# Side chains at the interface of a minibinder and a DUF4258 protein

The target is a DUF4258 domain-containing protein from Bacillales.

Target sequence: MEMKIIKKRLMQGKMMMSDHVGERMAKRGYTRKDLISCILQGELTETQYYNRRFGFVIEGFDADDSPMVVIVGFGKIKGTMKIITAMPPIADKFKRVI

Starting minibinder sequence: MAEGLASASVPEYGVDFGILKVNGKYVVVSADVDEGALKLYEGLSDDEVEKKLSKFVPALEFDTLEEAEKFMKLMKDMAEKLYKEKNQ

A model of the two together, with the target as the first chain:
């Protein structure tokens, strides 16, 4: 999976979010604008594989230029993608490399 | 009824954008260029449009047409930039 493909899916209106995920993101204080900003300006930094499902970890910035992470996956409809979750960046990620 | 007000496209990148007036708000929508962003909502009531839009992340609401047009231009410009990067 390439980051350019993920951005294209978003711009083609092929990035989906269930009502449940949308409600959870809103409770965490993430707006649709934050999610869009993170993906369009972000980089694919990790590919996760859990419970037979791919998760593509995108590190970017919310609409206020604060760092955030969005995880996207394949949607149920062929050619679509979906928002799995969003979270703050992992604070000590770079310390582990040392 | 939802009312289509404007559109923009980047056919070489396969994207189409539109602006709808929905329940007093201006909503930027996007689609595959072959589908057409405004065509996806043609004939739908405002409530039907909002229900359909709740499933798609890129639909952003604005209080004014000017704000919506400004955002649509930013999306068009980014799509053009990404197309140019792909063809290098």
């Amino acid at each position: 999976m390439e980051m350019k493909i993920i951005k294209k899916r978003l711009m083609q209106g092929k990035m989906m979010m269930s009502d449940h995920v949308g409600e959870r993101m809103a409770k965490r204080g993430y707006t649709r604008k934050d999610l869009i900003s993170c993906i369009l300006q972000g980089e694919l930094t990790e590919t996760q594989y859990y419970n037979r499902r791919f998760g593509f970890v995108i590190e970017g910035f919310d609409a206020d230029d604060s760092p955030m992470v969005v995880i996207v996956g394949f949607g149920k409809i062929k050619g679509t993608m979906k928002i799995i979750t969003a979270m703050p960046p992992i604070a000590d990620k770079f310390k582990r490399v040392i | 009824m939802a009312e289509g007000l404007a559109s923009a496209s980047v056919p070489e990148y396969g994207v189409d954008f539109g602006i709808l007036k929905v329940n007093g708000k201006y909503v930027v929508v996007s689609a595959d260029v072959d589908e057409g962003a405004l065509k996806l909502y043609e004939g739908l009531s405002d409530d039907e449009v909002e229900k359909k839009l709740s499933k798609f992340v890129p639909a952003l609401e604005f209080d004014t047409l000017e704000e919506a047009e400004k955002f649509m231009k930013l999306m068009k410009d980014m799509a053009e930039k990404l197309y140019k990067e792909k063809n290098q």

Every structure and every effect on binding described here is a computational prediction, not a measurement.

## The binder's helices and central strands

The first step is M78->L, in the binder's third helix, and predicted binding is essentially unchanged. Methionine lies against target M11 and L40, and leucine reaches the same pair, so either hydrophobic side chain seems to serve. A change is kept only if it improves on the parent sequence, the best design so far, and M78 therefore stays.

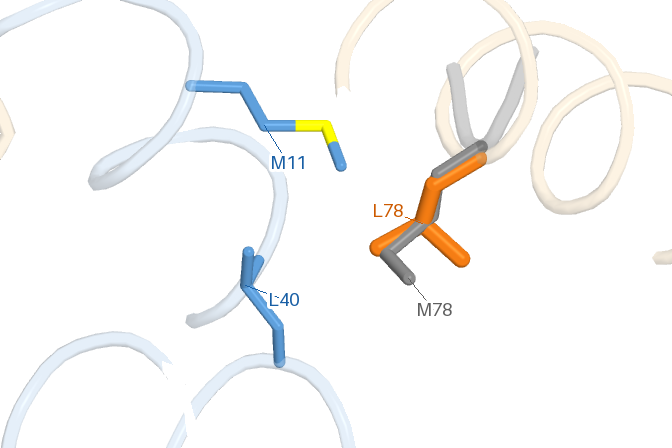
M78->L beside target M11 and L40, with the old side chain in gray, the new one in orange and target residues in blue. In every panel, a dashed line is a polar contact in that particular model; the description keeps to bonds found in a majority of the models.

L53->A, in the second helix, is expected to enhance affinity. Leucine only grazes target R32, and alanine makes no lasting contact with the target, so the contacts do not explain the gain. A53 becomes part of the parent sequence.

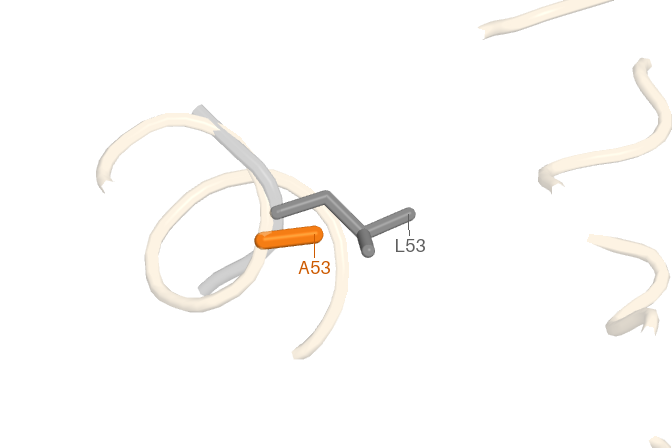
L53->A, with no target residue near enough to be drawn.

With F17->V, in the second strand, predicted binding is much weaker. Phenylalanine has only a marginal contact with target M11, yet the valine variant cannot be placed reliably on the target. The ring may support the binder's own packing beneath the binding surface. F17 is retained.

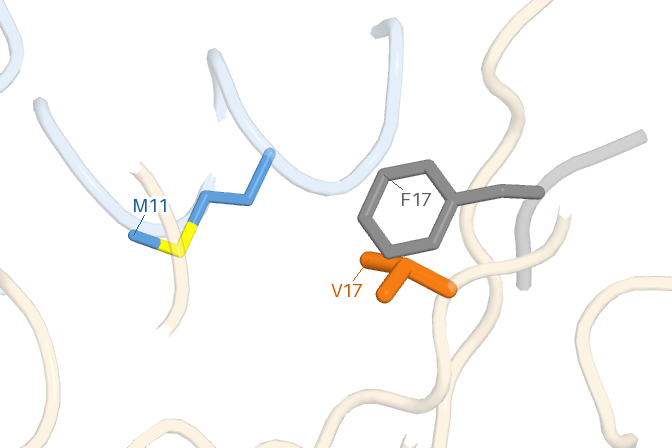
F17->V and target M11.

A31->L, in the third strand, is expected to reduce affinity sharply. Both side chains just brush target M11, Q12 and G13, so no lost contact accounts for the result. Leucine may be too bulky for a position between binder S30 and D32, which both hydrogen bond to the target backbone. Alanine stays.

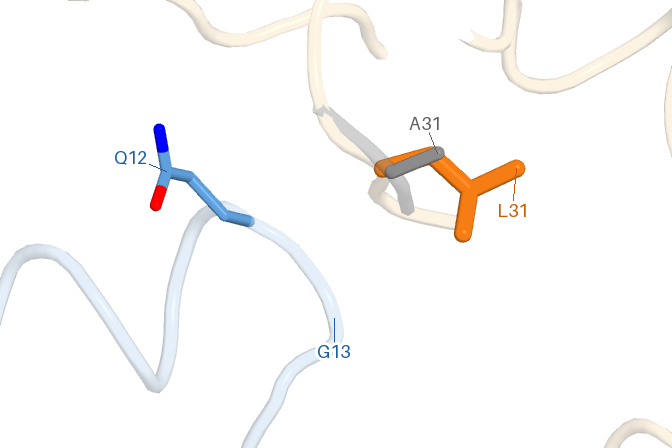
A31->L next to target Q12 and G13.

The variant carrying A79->F, in the third helix, is expected to be a far weaker binder. Alanine's methyl group rests on target M11, whereas phenylalanine leaves the binding arrangement uncertain. An aromatic ring often pairs well with methionine, but a site already in contact through alanine probably has little room for one. The change is dropped.

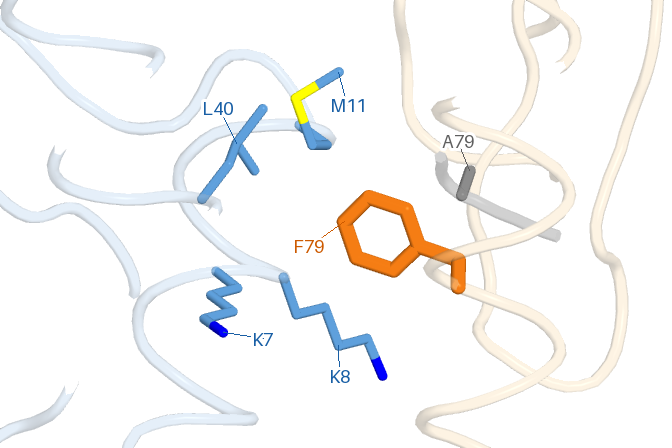
A79->F with target K7, K8, M11 and L40.

## The loop facing target K8 and M11

For the loop change Y13->D, predicted binding is far weaker. Tyrosine lies against target K8 and M11, and with aspartate no dependable model of the complex emerges. A negative charge might look attractive near lysine, but much of a lysine side chain is hydrocarbon. The short, charged aspartate probably cannot cover that surface or the methionine as the ring does.

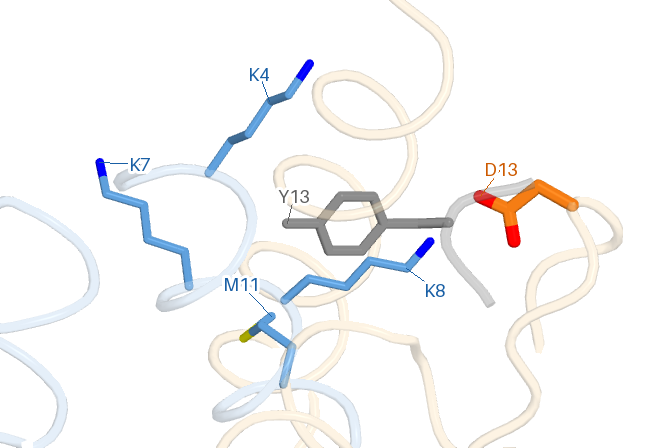
Y13->D, superimposed on the parent's pose, with target K4, K7, K8 and M11.

At the same position, Y13->E is expected to reduce affinity. Glutamate gives up the packing on target K8 and M11 and only skims K8 and Q12. Its extra methylene may explain why the penalty is smaller than for aspartate. Both results suggest that the ring's surface is worth more here than a complementary charge, and the parent sequence keeps Y13.

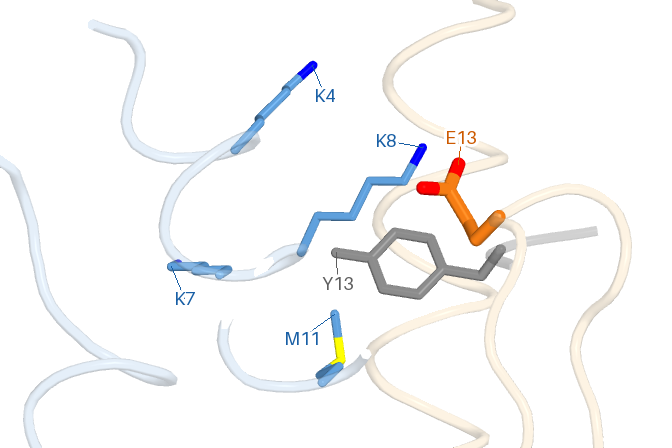
Y13->E with target K4, K7, K8 and M11.

## The strand facing target R32, K33 and I36

L60->Q, in the binder's fourth strand, is expected to leave affinity about where it is. Leucine contacts target R32, K33 and I36. Glutamine still leans on R32 and I36, and it forms a hydrogen bond to the backbone of K33. A polar group must shed water to make such a bond, which may be why the exchange brings no net benefit. It is not carried forward.

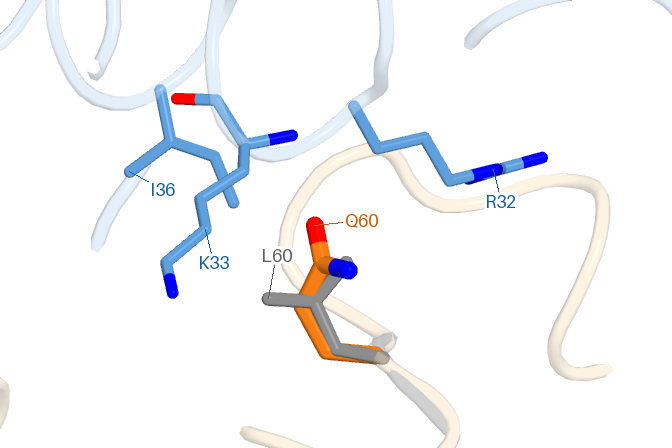
L60->Q alongside target R32, K33 and I36.

Removing the side chain with L60->G also makes little difference to predicted binding. Glycine maintains none of leucine's contacts with target R32, K33 and I36, which suggests that they contribute little. A residue can sit in an interface without doing much to hold it together. With nothing gained, L60 remains.

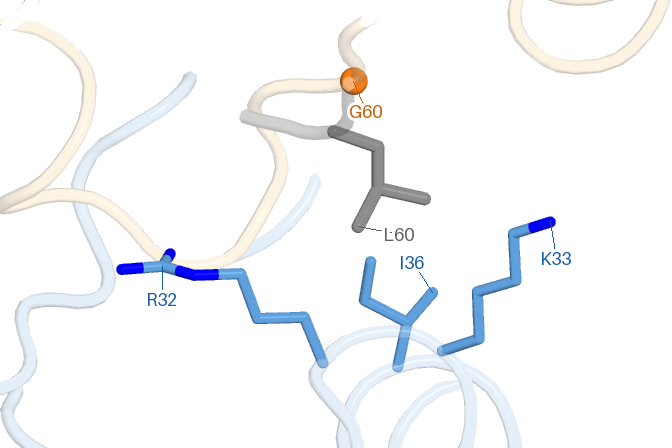
L60->G alongside target R32, K33 and I36.

The next step, L60->F, is expected to give a much weaker binder. Where leucine fits against target R32, K33 and I36, phenylalanine yields no trustworthy placement of the binder. Since glutamine and glycine are both tolerated, the likely problem is a large, rigid ring that the site cannot accommodate. The parent sequence again keeps leucine.

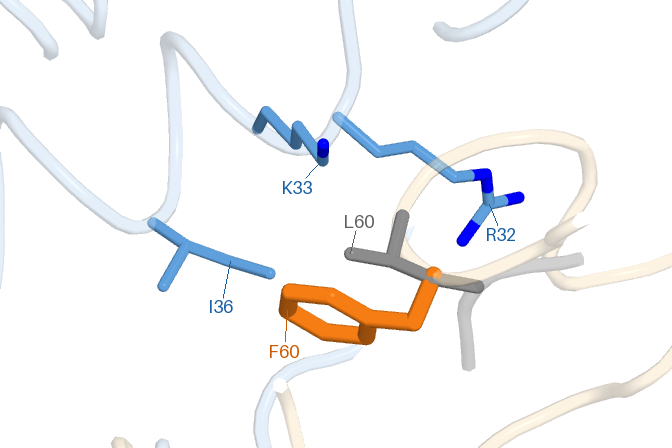
L60->F, superimposed on the parent's pose, with target R32, K33 and I36.

## Around the target stretch from K4 to G13

Back in the third strand, predicted binding is weaker with A31->T. Like alanine, threonine makes only glancing contact with target M11, Q12 and G13, so the contacts offer no explanation. Crowding would fit both variants at this position, since threonine carries a penalty and the larger leucine a heavier one. A31 is kept.

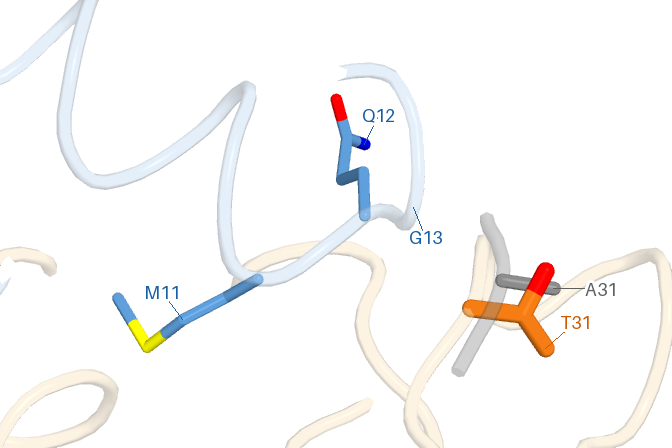
A31->T near target M11, Q12 and G13.

K86->E, in the third helix, is expected to enhance affinity greatly. The binder's lysine hardly reaches target K4, and in the starting model it sits near the like charge of target K8. Glutamate settles against K4 and forms a salt bridge with K8, while binder F56 loses its contact with target G13. The charge reversal probably turns repulsion from this lysine-rich helix into attraction. E86 joins A53 in the parent sequence.

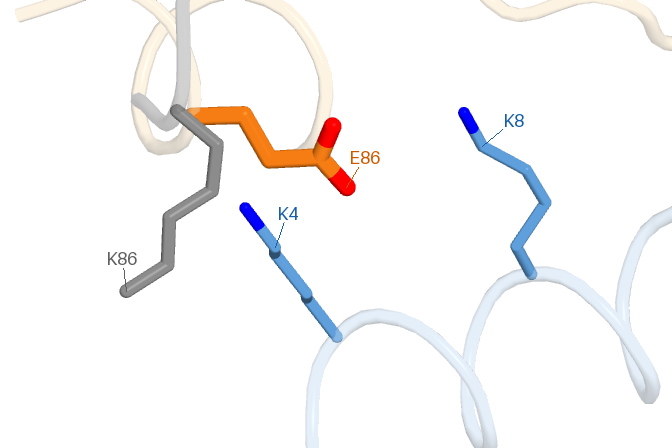
K86->E with target K4 and K8.

The loop variant P58->F is expected to be a stronger binder. Proline contacts target L10, while phenylalanine spans L10, M11 and I36. Other contacts shift too: binder F17 now presses on target M11, binder F56 on target G13 and binder M75 on target L40, while binder V57 loses its contact with target M17. Fuller coverage of this hydrophobic patch is a plausible source of the gain, perhaps helped by the surrounding adjustments. F58 is carried forward.

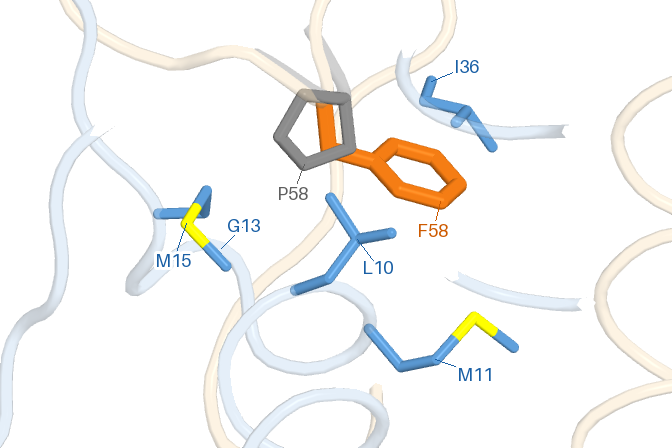
P58->F among target L10, M11, G13, M15 and I36.

## Polar contacts near target D19 and K8

K55->R, in the second helix, leaves predicted binding much the same. Lysine makes a backbone-to-backbone hydrogen bond with target M17 and a salt bridge with target D19. Arginine keeps the hydrogen bond but, despite its positive charge, does not form the bridge. That ion pair appears to matter little, and the change is not adopted.

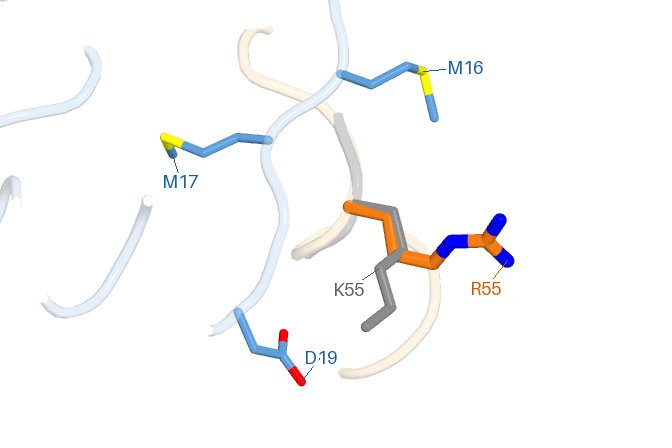
K55->R with target M16, M17 and D19.

G14->D, in the second strand, is expected to have no appreciable effect on affinity. Aspartate preserves glycine's backbone hydrogen bond to target Q12 and adds both packing and a salt bridge with target K8. However, binder E86 loses its own bridge to K8. The two acidic residues seem to compete for one lysine, so the interaction moves without adding anything. G14 stays.

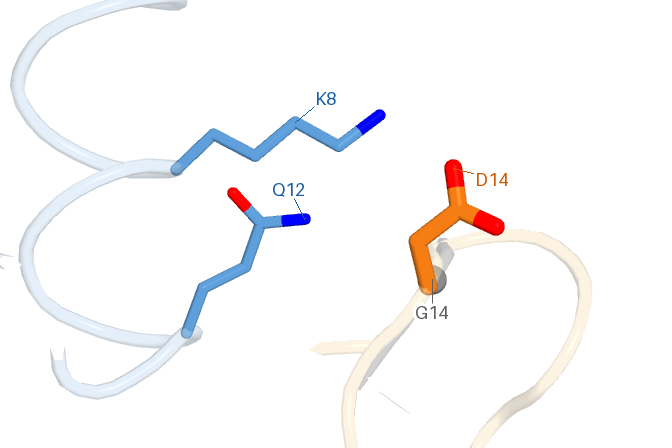
G14->D with target K8 and Q12.

With K55->Y, the design is expected to bind about as well as the parent sequence. The backbone hydrogen bond to target M17 survives, the salt bridge to target D19 disappears, and binder V57 no longer contacts target I36. The ring finds no packing partner on the target, and lysine is retained.

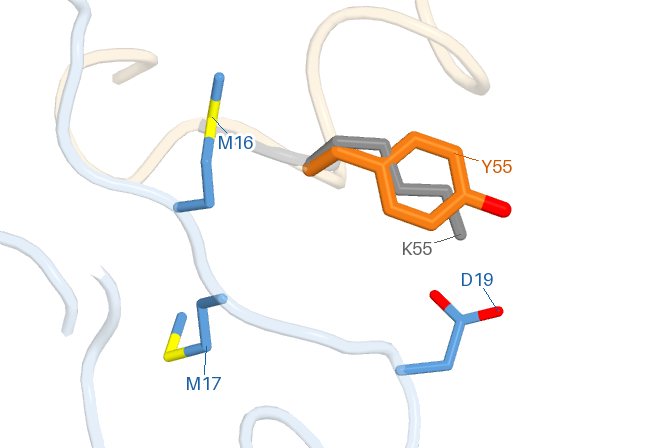
K55->Y with target M16, M17 and D19.

For K55->W, predicted affinity is again about level. Tryptophan also keeps the backbone bond to target M17 and gives up the bridge to D19. Lysine, arginine, tyrosine and tryptophan all fare alike, which suggests that this position works mainly through its backbone. The parent sequence is unchanged.

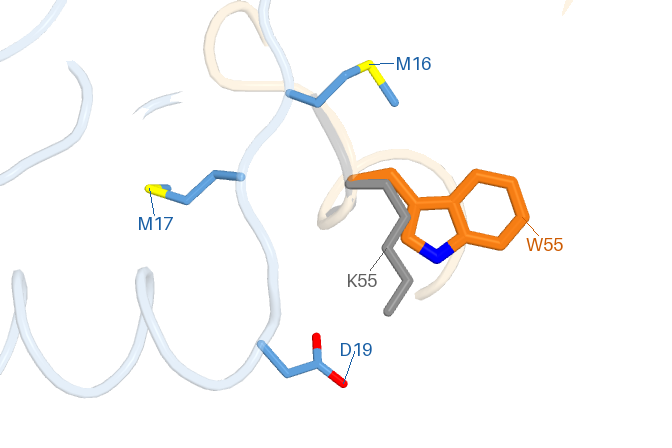
K55->W with target M16, M17 and D19.

## The interface as a whole

The best design carries L53->A/P58->F/K86->E. It is expected to be a much stronger binder than the starting sequence, and its interface is modelled with confidence.

Final sequence: MAEGLASASVPEYGVDFGILKVNGKYVVVSADVDEGALKLYEGLSDDEVEKKASKFVFALEFDTLEEAEKFMKLMKDMAEKLYKEENQ

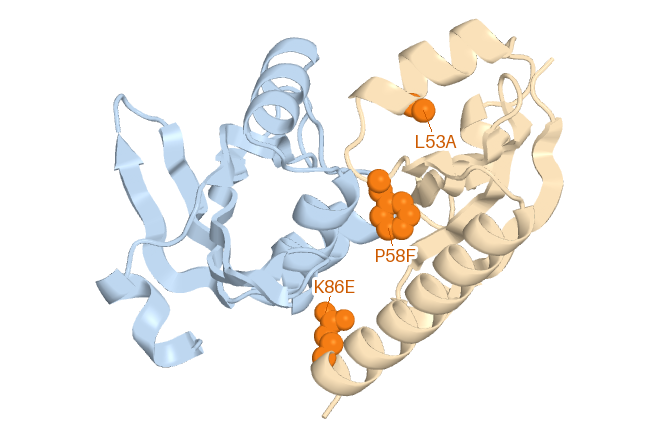
The whole final complex, with the target in pale blue, the binder in pale orange and the side chains of A53, F58 and E86 as orange spheres.

The predictions favor a binder that covers the target's hydrophobic surface around L10, M11 and I36. Phenylalanine at binder position 58 reaches across this patch, next to V57, while binder Y13, V15, F17, M75 and M78 gather around target M11. The aromatic rings at positions 13 and 17 are preferred to the replacements tried. Around this core, binder G14, S30, D32, K55 and V57 hydrogen bond to the target stretch from M11 to M17, largely through backbone atoms.

The predictions also favor glutamate over lysine at binder position 86, facing target K4 and K8. The placement of that negative charge matters: an additional acid at position 14 brings no benefit, and one replacing Y13 is expected to reduce affinity.

Alanine is the preferred residue among those tried at binder positions 31, 53 and 79, whereas position 55 accepts varied side chains and position 78 takes methionine or leucine. Position 60 tolerates glutamine or even glycine. The changes to avoid, by these predictions, are added bulk at 31 or 79, phenylalanine at 60, and the loss of the rings at 13 and 17.